The target was methylated-DNA--[protein]-cysteine S-methyltransferase from Pseudomonadota.

Target sequence: MHSLPDHIRYSLGQCKLGSLLLAGCETGICAILLGDDEQTMMADLQRRFPRATLTQDDAALGADLQALLRYVDQPLGRLQMQQPLNAFGSDFQQQVWGELAKVPAGQTISYTELARRLGKPAAVRAVAGACAANPLAIVVPCHRVLRSDGGISGYRWGVERKQQLIELERQLAG

Starting binder sequence: QSEFEELASQLSADELEKFEKFYEYFAEGSSSEEEIFEFLFSFYIGVNWFGSADAYFSFLATFDDDSDEFEEFFQ

This is the structural model for those sequences.
Amino acid sequence: MHSLPDHIRYSLGQCKLGSLLLAGCETGICAILLGDDEQTMMADLQRRFPRATLTQDDAALGADLQALLRYVDQPLGRLQMQQPLNAFGSDFQQQVWGELAKVPAGQTISYTELARRLGKPAAVRAVAGACAANPLAIVVPCHRVLRSDGGISGYRWGVERKQQLIELERQLAG
Amino acid sequence: QSEFEELASQLSADELEKFEKFYEYFAEGSSSEEEIFEFLFSFYIGVNWFGSADAYFSFLATFDDDSDEFEEFFQ
Repeated sequence: MHSLPDHIRYSLGQCKLGSLLLAGCETGICAILLGDDEQTMMADLQRRFPRATLTQDDAALGADLQALLRYVDQPLGRLQMQQPLNAFGSDFQQQVWGELAKVPAGQTISYTELARRLGKPAAVRAVAGACAANPLAIVVPCHRVLRSDGGISGYRWGVERKQQLIELERQLAG
Repeated sequence: QSEFEELASQLSADELEKFEKFYEYFAEGSSSEEEIFEFLFSFYIGVNWFGSADAYFSFLATFDDDSDEFEEFFQ
């Protein structure tokens, strides 16, 4: 459960938000990263999985990558991945990411509300920390979580990308 | 050797001292030995992903409503 994978396949594509890197291992999709250049993003992936061998595999990841790229460019409907998700975090982090994945496009919640939904209303700091540690951009929608006053908080891939995603999802959801 | 000791051995003494602060801030109370391991694992991942405990803390500060309090705590 708390072991990291030794072999990771990856593929990259382009969208409105820049480059998107999709990574998977034997048990499922384990990283979705946003960025501006492949070298920096590959280094980022390697730091997340320090012992893993990284192998490009556009064929194995192609269907899910294309679904992600289309969603980011025009987020319509529900994004559904063909492969299962396995983010390789602590049990608490995985609980937070699982609950966060239920927040639909066009909606936002606070860290306090997310903690409440988890049945752990006193764990707001830990919930915010788990959101910060999210390795699965878009699919685990940490961009949809705001401070209690509605203010934009941090985002691993840049506050500007977080703002763009929220706005685009709200416009298309109605 | 326990999973905790094995994981902790991969962190420097300085990183373990910073883990104690990380745990105090985020756990907010007593936890079982199993829960302490869960926080250590998440800290370990974060230190590796961000390159250092300080870099990880700087990023975590951007998520806290009380960023001044966060930074003061982690000085």

Every structure described here was a computed model of the binder with its target, and every binding outcome was a prediction rather than a measurement.

Trial 1 changed the binder's aspartate 65 to glutamate, and predicted binding was stronger than that of the starting design. In its loop, Asp65 had formed a salt bridge with the target's Arg147. Glu65 gave up that bridge but stayed against Arg147 and hydrogen-bonded to the target's Ser148, including its backbone. The binder's Phe63 also gained contact with the target's Tyr155. The extra methylene probably brought the carboxylate within reach of better partners. The replacement was carried forward.

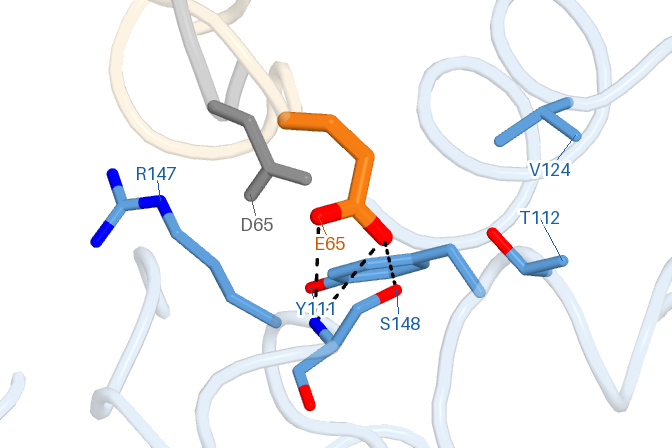
Aspartate 65 to glutamate, with the old side chain in gray, the new one in orange, and target residues including Arg147 and Ser148 in blue. Each close-up shows one of several predicted models, with close polar atoms joined by dashes; the text goes by what most predictions agree on, which may be fewer bonds.

In trial 2, changing glutamate 69 to proline weakened the predicted association relative to the best design so far. Glu69, in the binder's fifth helix, had made a salt bridge with the target's Arg125, whereas proline found no lasting contact. The binder's Thr62 also lost a backbone hydrogen bond to the target's Arg147. Both the missing charge and proline's tendency to disturb helices could have contributed.

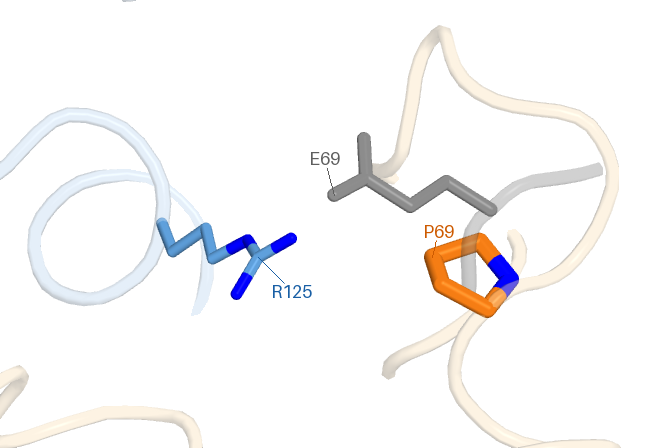
Glutamate 69 to proline, shown with the target's Arg125.

Trial 3, glutamate 38 to glutamine, was expected to lose on binding against the best design so far. Glu38, in the third helix, lay near the target's negatively charged Asp91 and hydrogen-bonded to its backbone. Neutral glutamine removed the like-charge pairing, kept that bond and added one to the target's His2, but left Ser90. Farther away, the binder's Tyr25 and Glu28 lost interactions with the target's Arg125, which may have outweighed any local benefit.

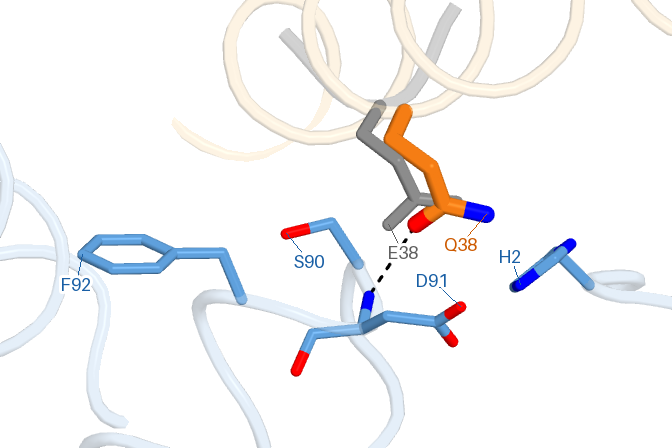
Glutamate 38 to glutamine, with the target's His2, Ser90, Asp91 and Phe92.

With isoleucine 45 changed to tryptophan in trial 4, the target was predicted to be held far more weakly. Ile45, also in the third helix, had rested against the target's Arg48, and tryptophan reached Leu4 and Phe88 as well. However, the binder's Trp49, one helical turn away, lost its hydrogen bonds to the target's Asp44 and Arg47. The large ring apparently made its new contacts at its neighbor's expense.

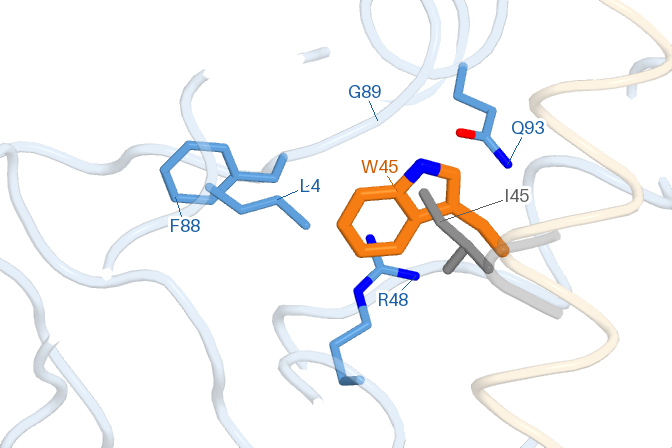
Isoleucine 45 to tryptophan, near the target's Leu4, Arg48 and Phe88.

Trial 5 assessed asparagine 48 to leucine, whose modeled binding was weaker than that of the best design so far. The binder's Asn48, in the third helix, had touched the target's Pro50. Leucine kept this contact, leaned on the target's Arg48 and made a backbone hydrogen bond to Arg47. The adjacent binder residue, Trp49, gained contact with the target's Leu33 but lost its hydrogen bonds to Asp44, seemingly a poor exchange.

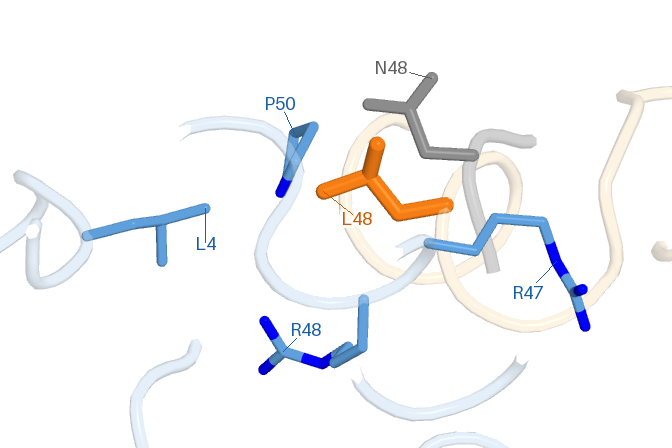
Asparagine 48 to leucine, with the target's Arg47, Arg48 and Pro50.

In trial 6, changing tryptophan 49 to glutamine greatly weakened the predicted association. From the third helix, Trp49 had hydrogen-bonded to the target's Asp44 and Arg47 while nestling against Arg48, Ala133, Asn134, Pro135 and Arg156. Glutamine touched only Arg156, with which it formed a hydrogen bond. Tryptophan combines a broad, flat surface with a hydrogen-bond donor, and a small amide evidently could not do both jobs.

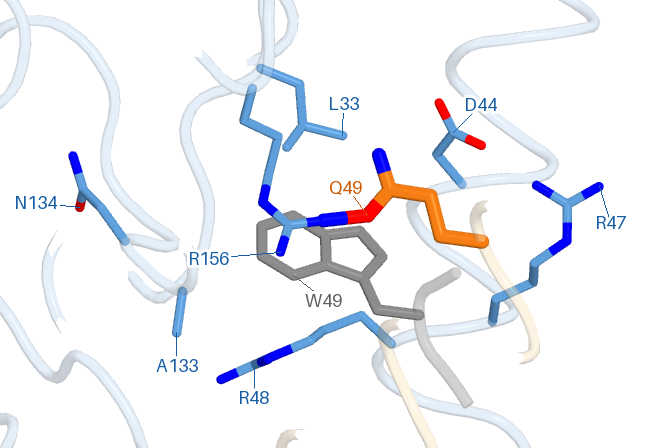
Tryptophan 49 to glutamine, among target residues including Asp44, Arg47, Arg48 and Arg156.

Trial 7, serine 42 to arginine, fell behind the best design so far in predicted binding. Ser42, in the third helix, had only grazed the target's Gln93, while arginine lay against both Phe92 and Gln93. The binder's Glu38 gained hydrogen bonds, but its Tyr25 and Glu28 lost interactions with the target's Arg125, and its Trp49 lost the bond to the target's Asp44 backbone. Accommodating the long side chain may have unsettled these other sites.

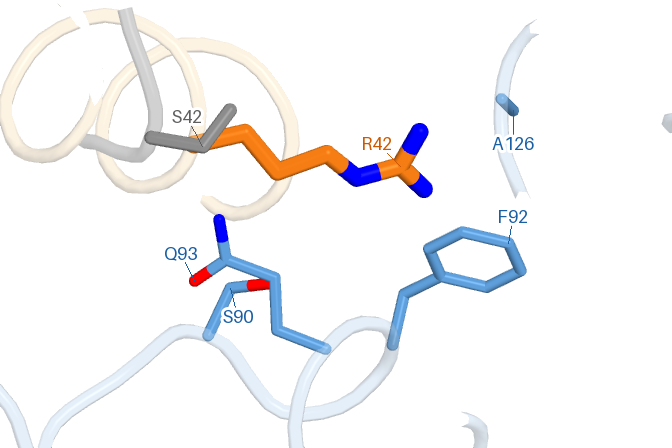
Serine 42 to arginine, beside the target's Ser90, Phe92 and Gln93.

Changing phenylalanine 63 to valine in trial 8 gave a much looser predicted hold on the target. Phe63, in the fourth helix, had fitted among the target's Tyr111, Cys131, Ala132, Gly154 and Tyr155. With valine the binder shifted position, and the side chain met Tyr111, Val124, Arg125 and Ala128 instead. The binder's Tyr25 and Glu28 came away from Arg125. The aromatic ring had probably helped to seat the whole binder by filling a space that valine could not.

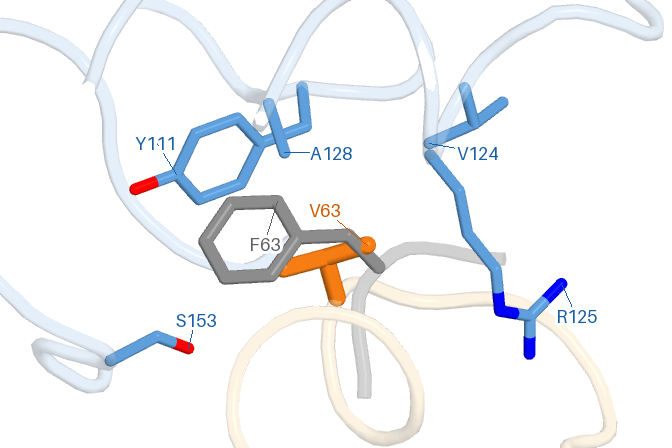
Phenylalanine 63 to valine, with the old binder superimposed on the new pose, near the target's Tyr111, Val124, Arg125 and Ala128.

The variant in trial 9 changed glutamate 65 to arginine, and its predicted binding was far weaker than that of the best design so far. Glu65 had lain against the target's Arg147 and hydrogen-bonded to Ser148. The new complex could not be modeled reliably, so its contacts remained uncertain. Repulsion from Arg147 was a plausible cause, since both acidic residues tried at this position had been accommodated beside it.

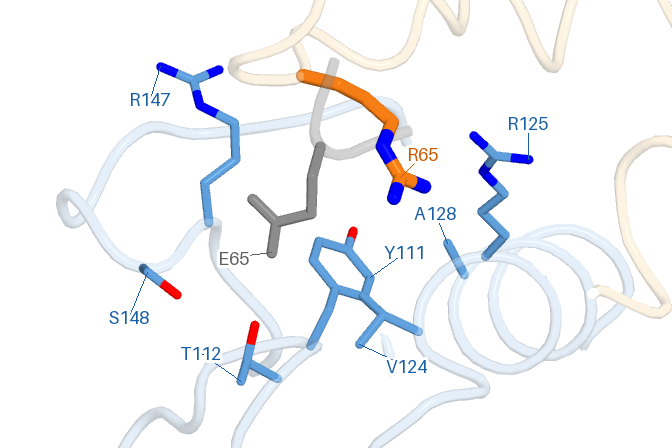
Glutamate 65 to arginine, with target residues including Arg147 and Ser148.

In trial 10, changing phenylalanine 41 to aspartate reduced the computed affinity relative to the best design so far. Phe41, in the third helix, had covered the target's Leu4, Gly89 and Ser90. Aspartate left these and hydrogen-bonded to His2. The binder's Glu38 also lost its grip on the target's Asp91, and the binder's Trp49 parted from the target's Ala133. A short, charged group appeared to be a poor substitute for a ring on this uncharged patch.

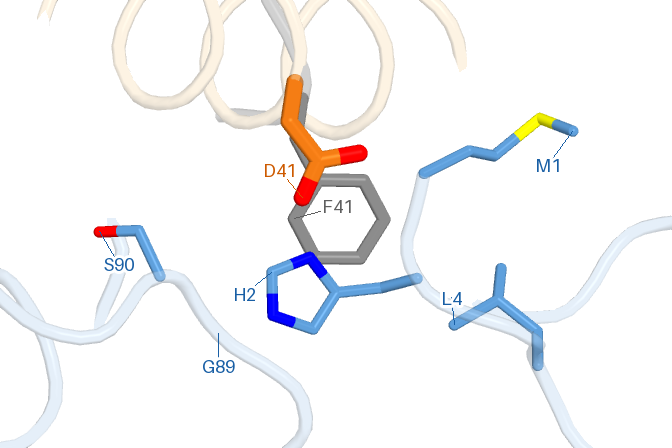
Phenylalanine 41 to aspartate, with the target's His2, Leu4, Gly89 and Ser90.

Trial 11, isoleucine 45 to tyrosine, was predicted to lose by a wide margin. Tyrosine retained isoleucine's contact with the target's Arg48 and added Leu4, but the binder's Trp49 again lost its hydrogen bonds to the target's Asp44. Tyrosine and tryptophan had thus caused similar disruption, suggesting that this position had too little room for a large ring while Trp49 stayed in place.

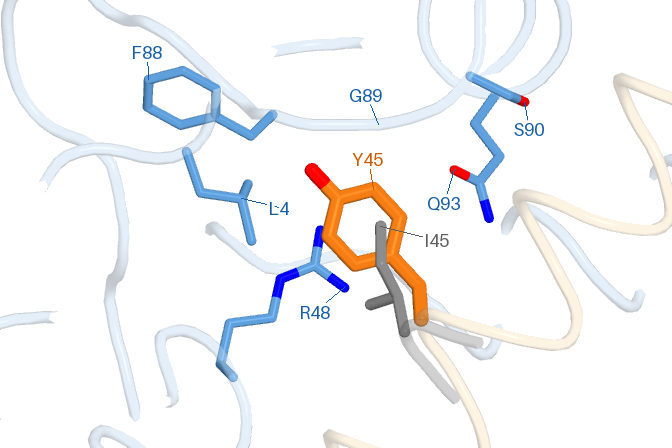
Isoleucine 45 to tyrosine, near the target's Leu4, Arg48 and Phe88.

With phenylalanine 37 changed to tyrosine in trial 12, the target was predicted to be held more tightly. In the best design so far, Phe37 in the third helix had made no consistent contact. Tyrosine settled against the target's Met1 and His2 and hydrogen-bonded to the His2 backbone. The added hydroxyl probably gave the ring a polar attachment to the target's amino terminus. This replacement was carried forward alongside Glu65.

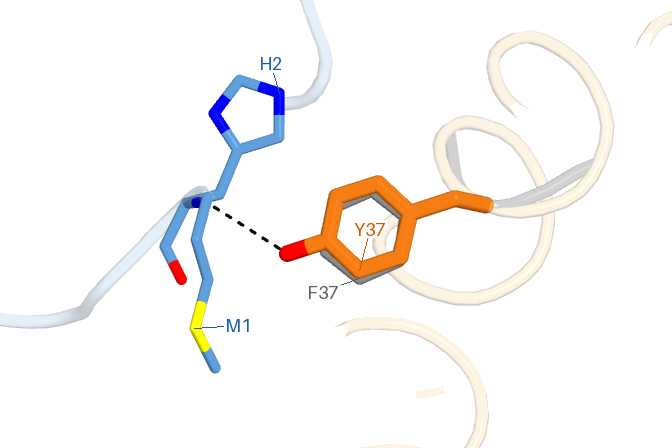
Phenylalanine 37 to tyrosine, with the target's Met1 and His2.

Trial 13 revisited glutamate 38 to glutamine, now with Tyr37 present, and modeled binding was far weaker than that of the best design so far. Glu38 had hydrogen-bonded to the target's His2 and the Asp91 backbone and had touched Ser90. Glutamine kept only a contact with Asp91. The binder's Glu3 lost its bond to the target's Met1, and its Tyr25 and Glu28 again lost interactions with the target's Arg125. In both settings, glutamate seemed to support the wider interface despite the nearby negative charge.

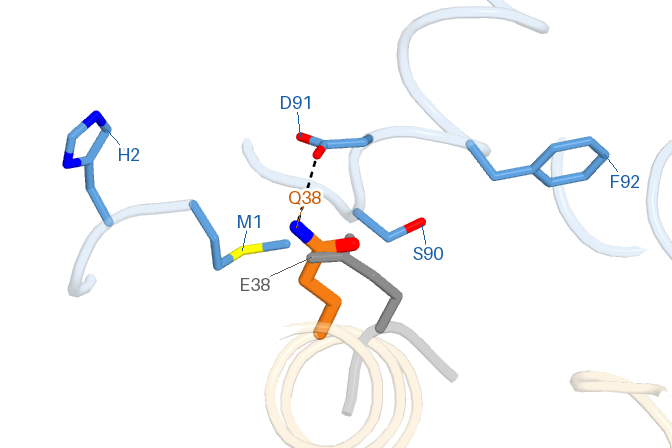
Glutamate 38 to glutamine, with the target's Met1, His2, Ser90 and Asp91.

In trial 14, changing tryptophan 49 to glutamine in the Tyr37 design weakened the predicted association, though less severely than before. This time glutamine preserved hydrogen bonds to the target's Asp44 backbone and Arg47, touched Arg48 and bonded to Arg156. It still lacked tryptophan's contacts with Ala133, Asn134 and Pro135, suggesting that polar bonds could not make up for the ring's surface.

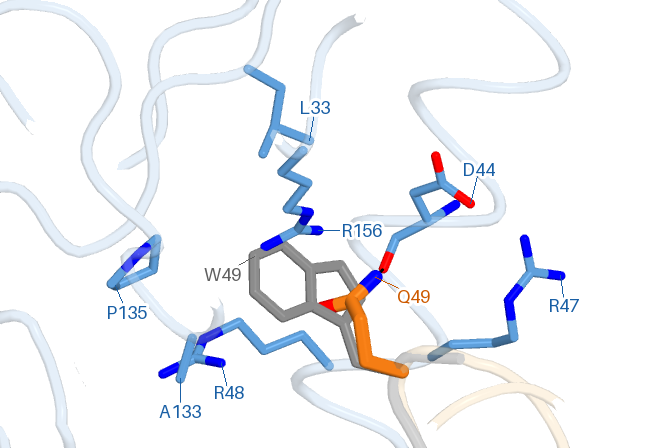
Tryptophan 49 to glutamine, among target residues including Asp44, Arg47, Ala133, Pro135 and Arg156.

Trial 15 returned to asparagine 48 to leucine, which was expected to lose on binding against the best design so far. Asparagine had only brushed the target's Arg47 and Pro50, while leucine again met Arg48 and Pro50 and bonded to Arg47 through its backbone. Here the binder's Trp49 kept its bonds to the target's Asp44, but the binder's Tyr25 and Glu28 lost interactions with the target's Arg125. Disruption of Trp49's bonds therefore could not explain both leucine results, and the contacts pointed to no clear common cause.

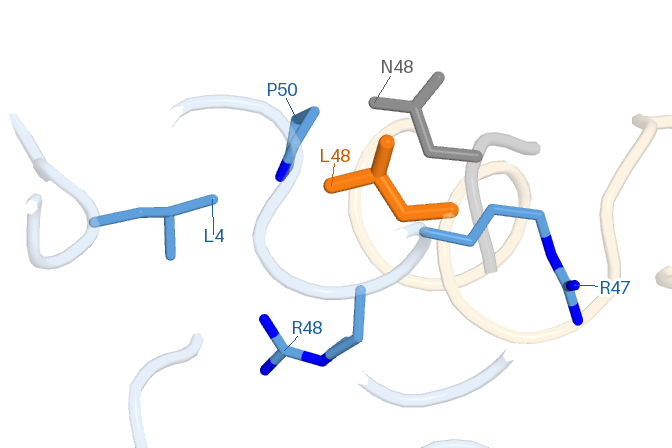
Asparagine 48 to leucine in the Tyr37 design, with the target's Arg47, Arg48 and Pro50.

Changing leucine 60 to alanine in trial 16 loosened the predicted hold on the target. Leu60, in the fourth helix, had lightly touched the target's Gly129 and Ala132, and alanine grazed only Ala132. Elsewhere, the binder's Tyr25 lost a hydrogen bond to the target's Arg125, its Tyr37 left the target's Met1, and its Phe63 left the target's Tyr155. Leucine may have mattered mainly by bracing the binder.

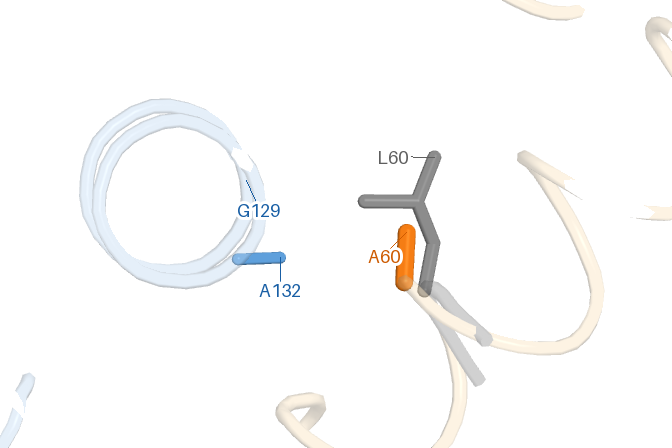
Leucine 60 to alanine, beside the target's Gly129 and Ala132.

The best design overall came from trial 12 and combined aspartate 65 to glutamate with phenylalanine 37 to tyrosine. It was predicted to bind more strongly than the starting design, and its interface was modeled with confidence.

Final binder sequence: QSEFEELASQLSADELEKFEKFYEYFAEGSSSEEEIYEFLFSFYIGVNWFGSADAYFSFLATFDEDSDEFEEFFQ

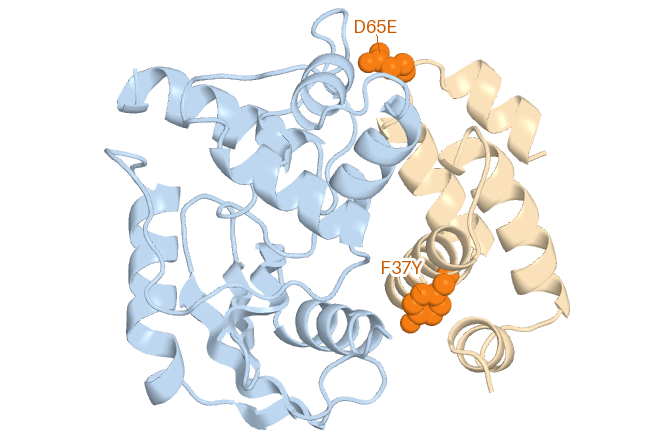
The whole final complex, with the target in pale blue, the binder in pale orange and the side chains that differ from the start as orange spheres.

For this target, the predictions favored a binder with well-placed aromatic residues: tryptophan at 49 between the target's Asp44 and Pro135, phenylalanine at 63 between Tyr111 and Tyr155, phenylalanine at 41 over Gly89 and Ser90, and tyrosine at 37 against Met1 and His2. They also favored glutamate at binder position 65 to reach the target's Ser148 beside Arg147, at 69 to pair with Arg125, and at 38 to bond with His2 and the Asp91 backbone. The binder's Tyr25 and Glu28 were never replaced, but the loss of their interactions with the target's Arg125 recurred among designs with weaker predicted binding.

The predictions argued against shrinking the binder's Phe41, Trp49, Leu60 or Phe63, removing the negative charge at 38 or 69, and reversing it at 65. They also preferred isoleucine at 45 to large rings, serine at 42 to arginine, and asparagine at 48 to leucine. Extra contacts at those positions came with losses elsewhere, whereas the favored replacements were modest extensions that reached a hydrogen-bonding partner while leaving the rest of the interface intact.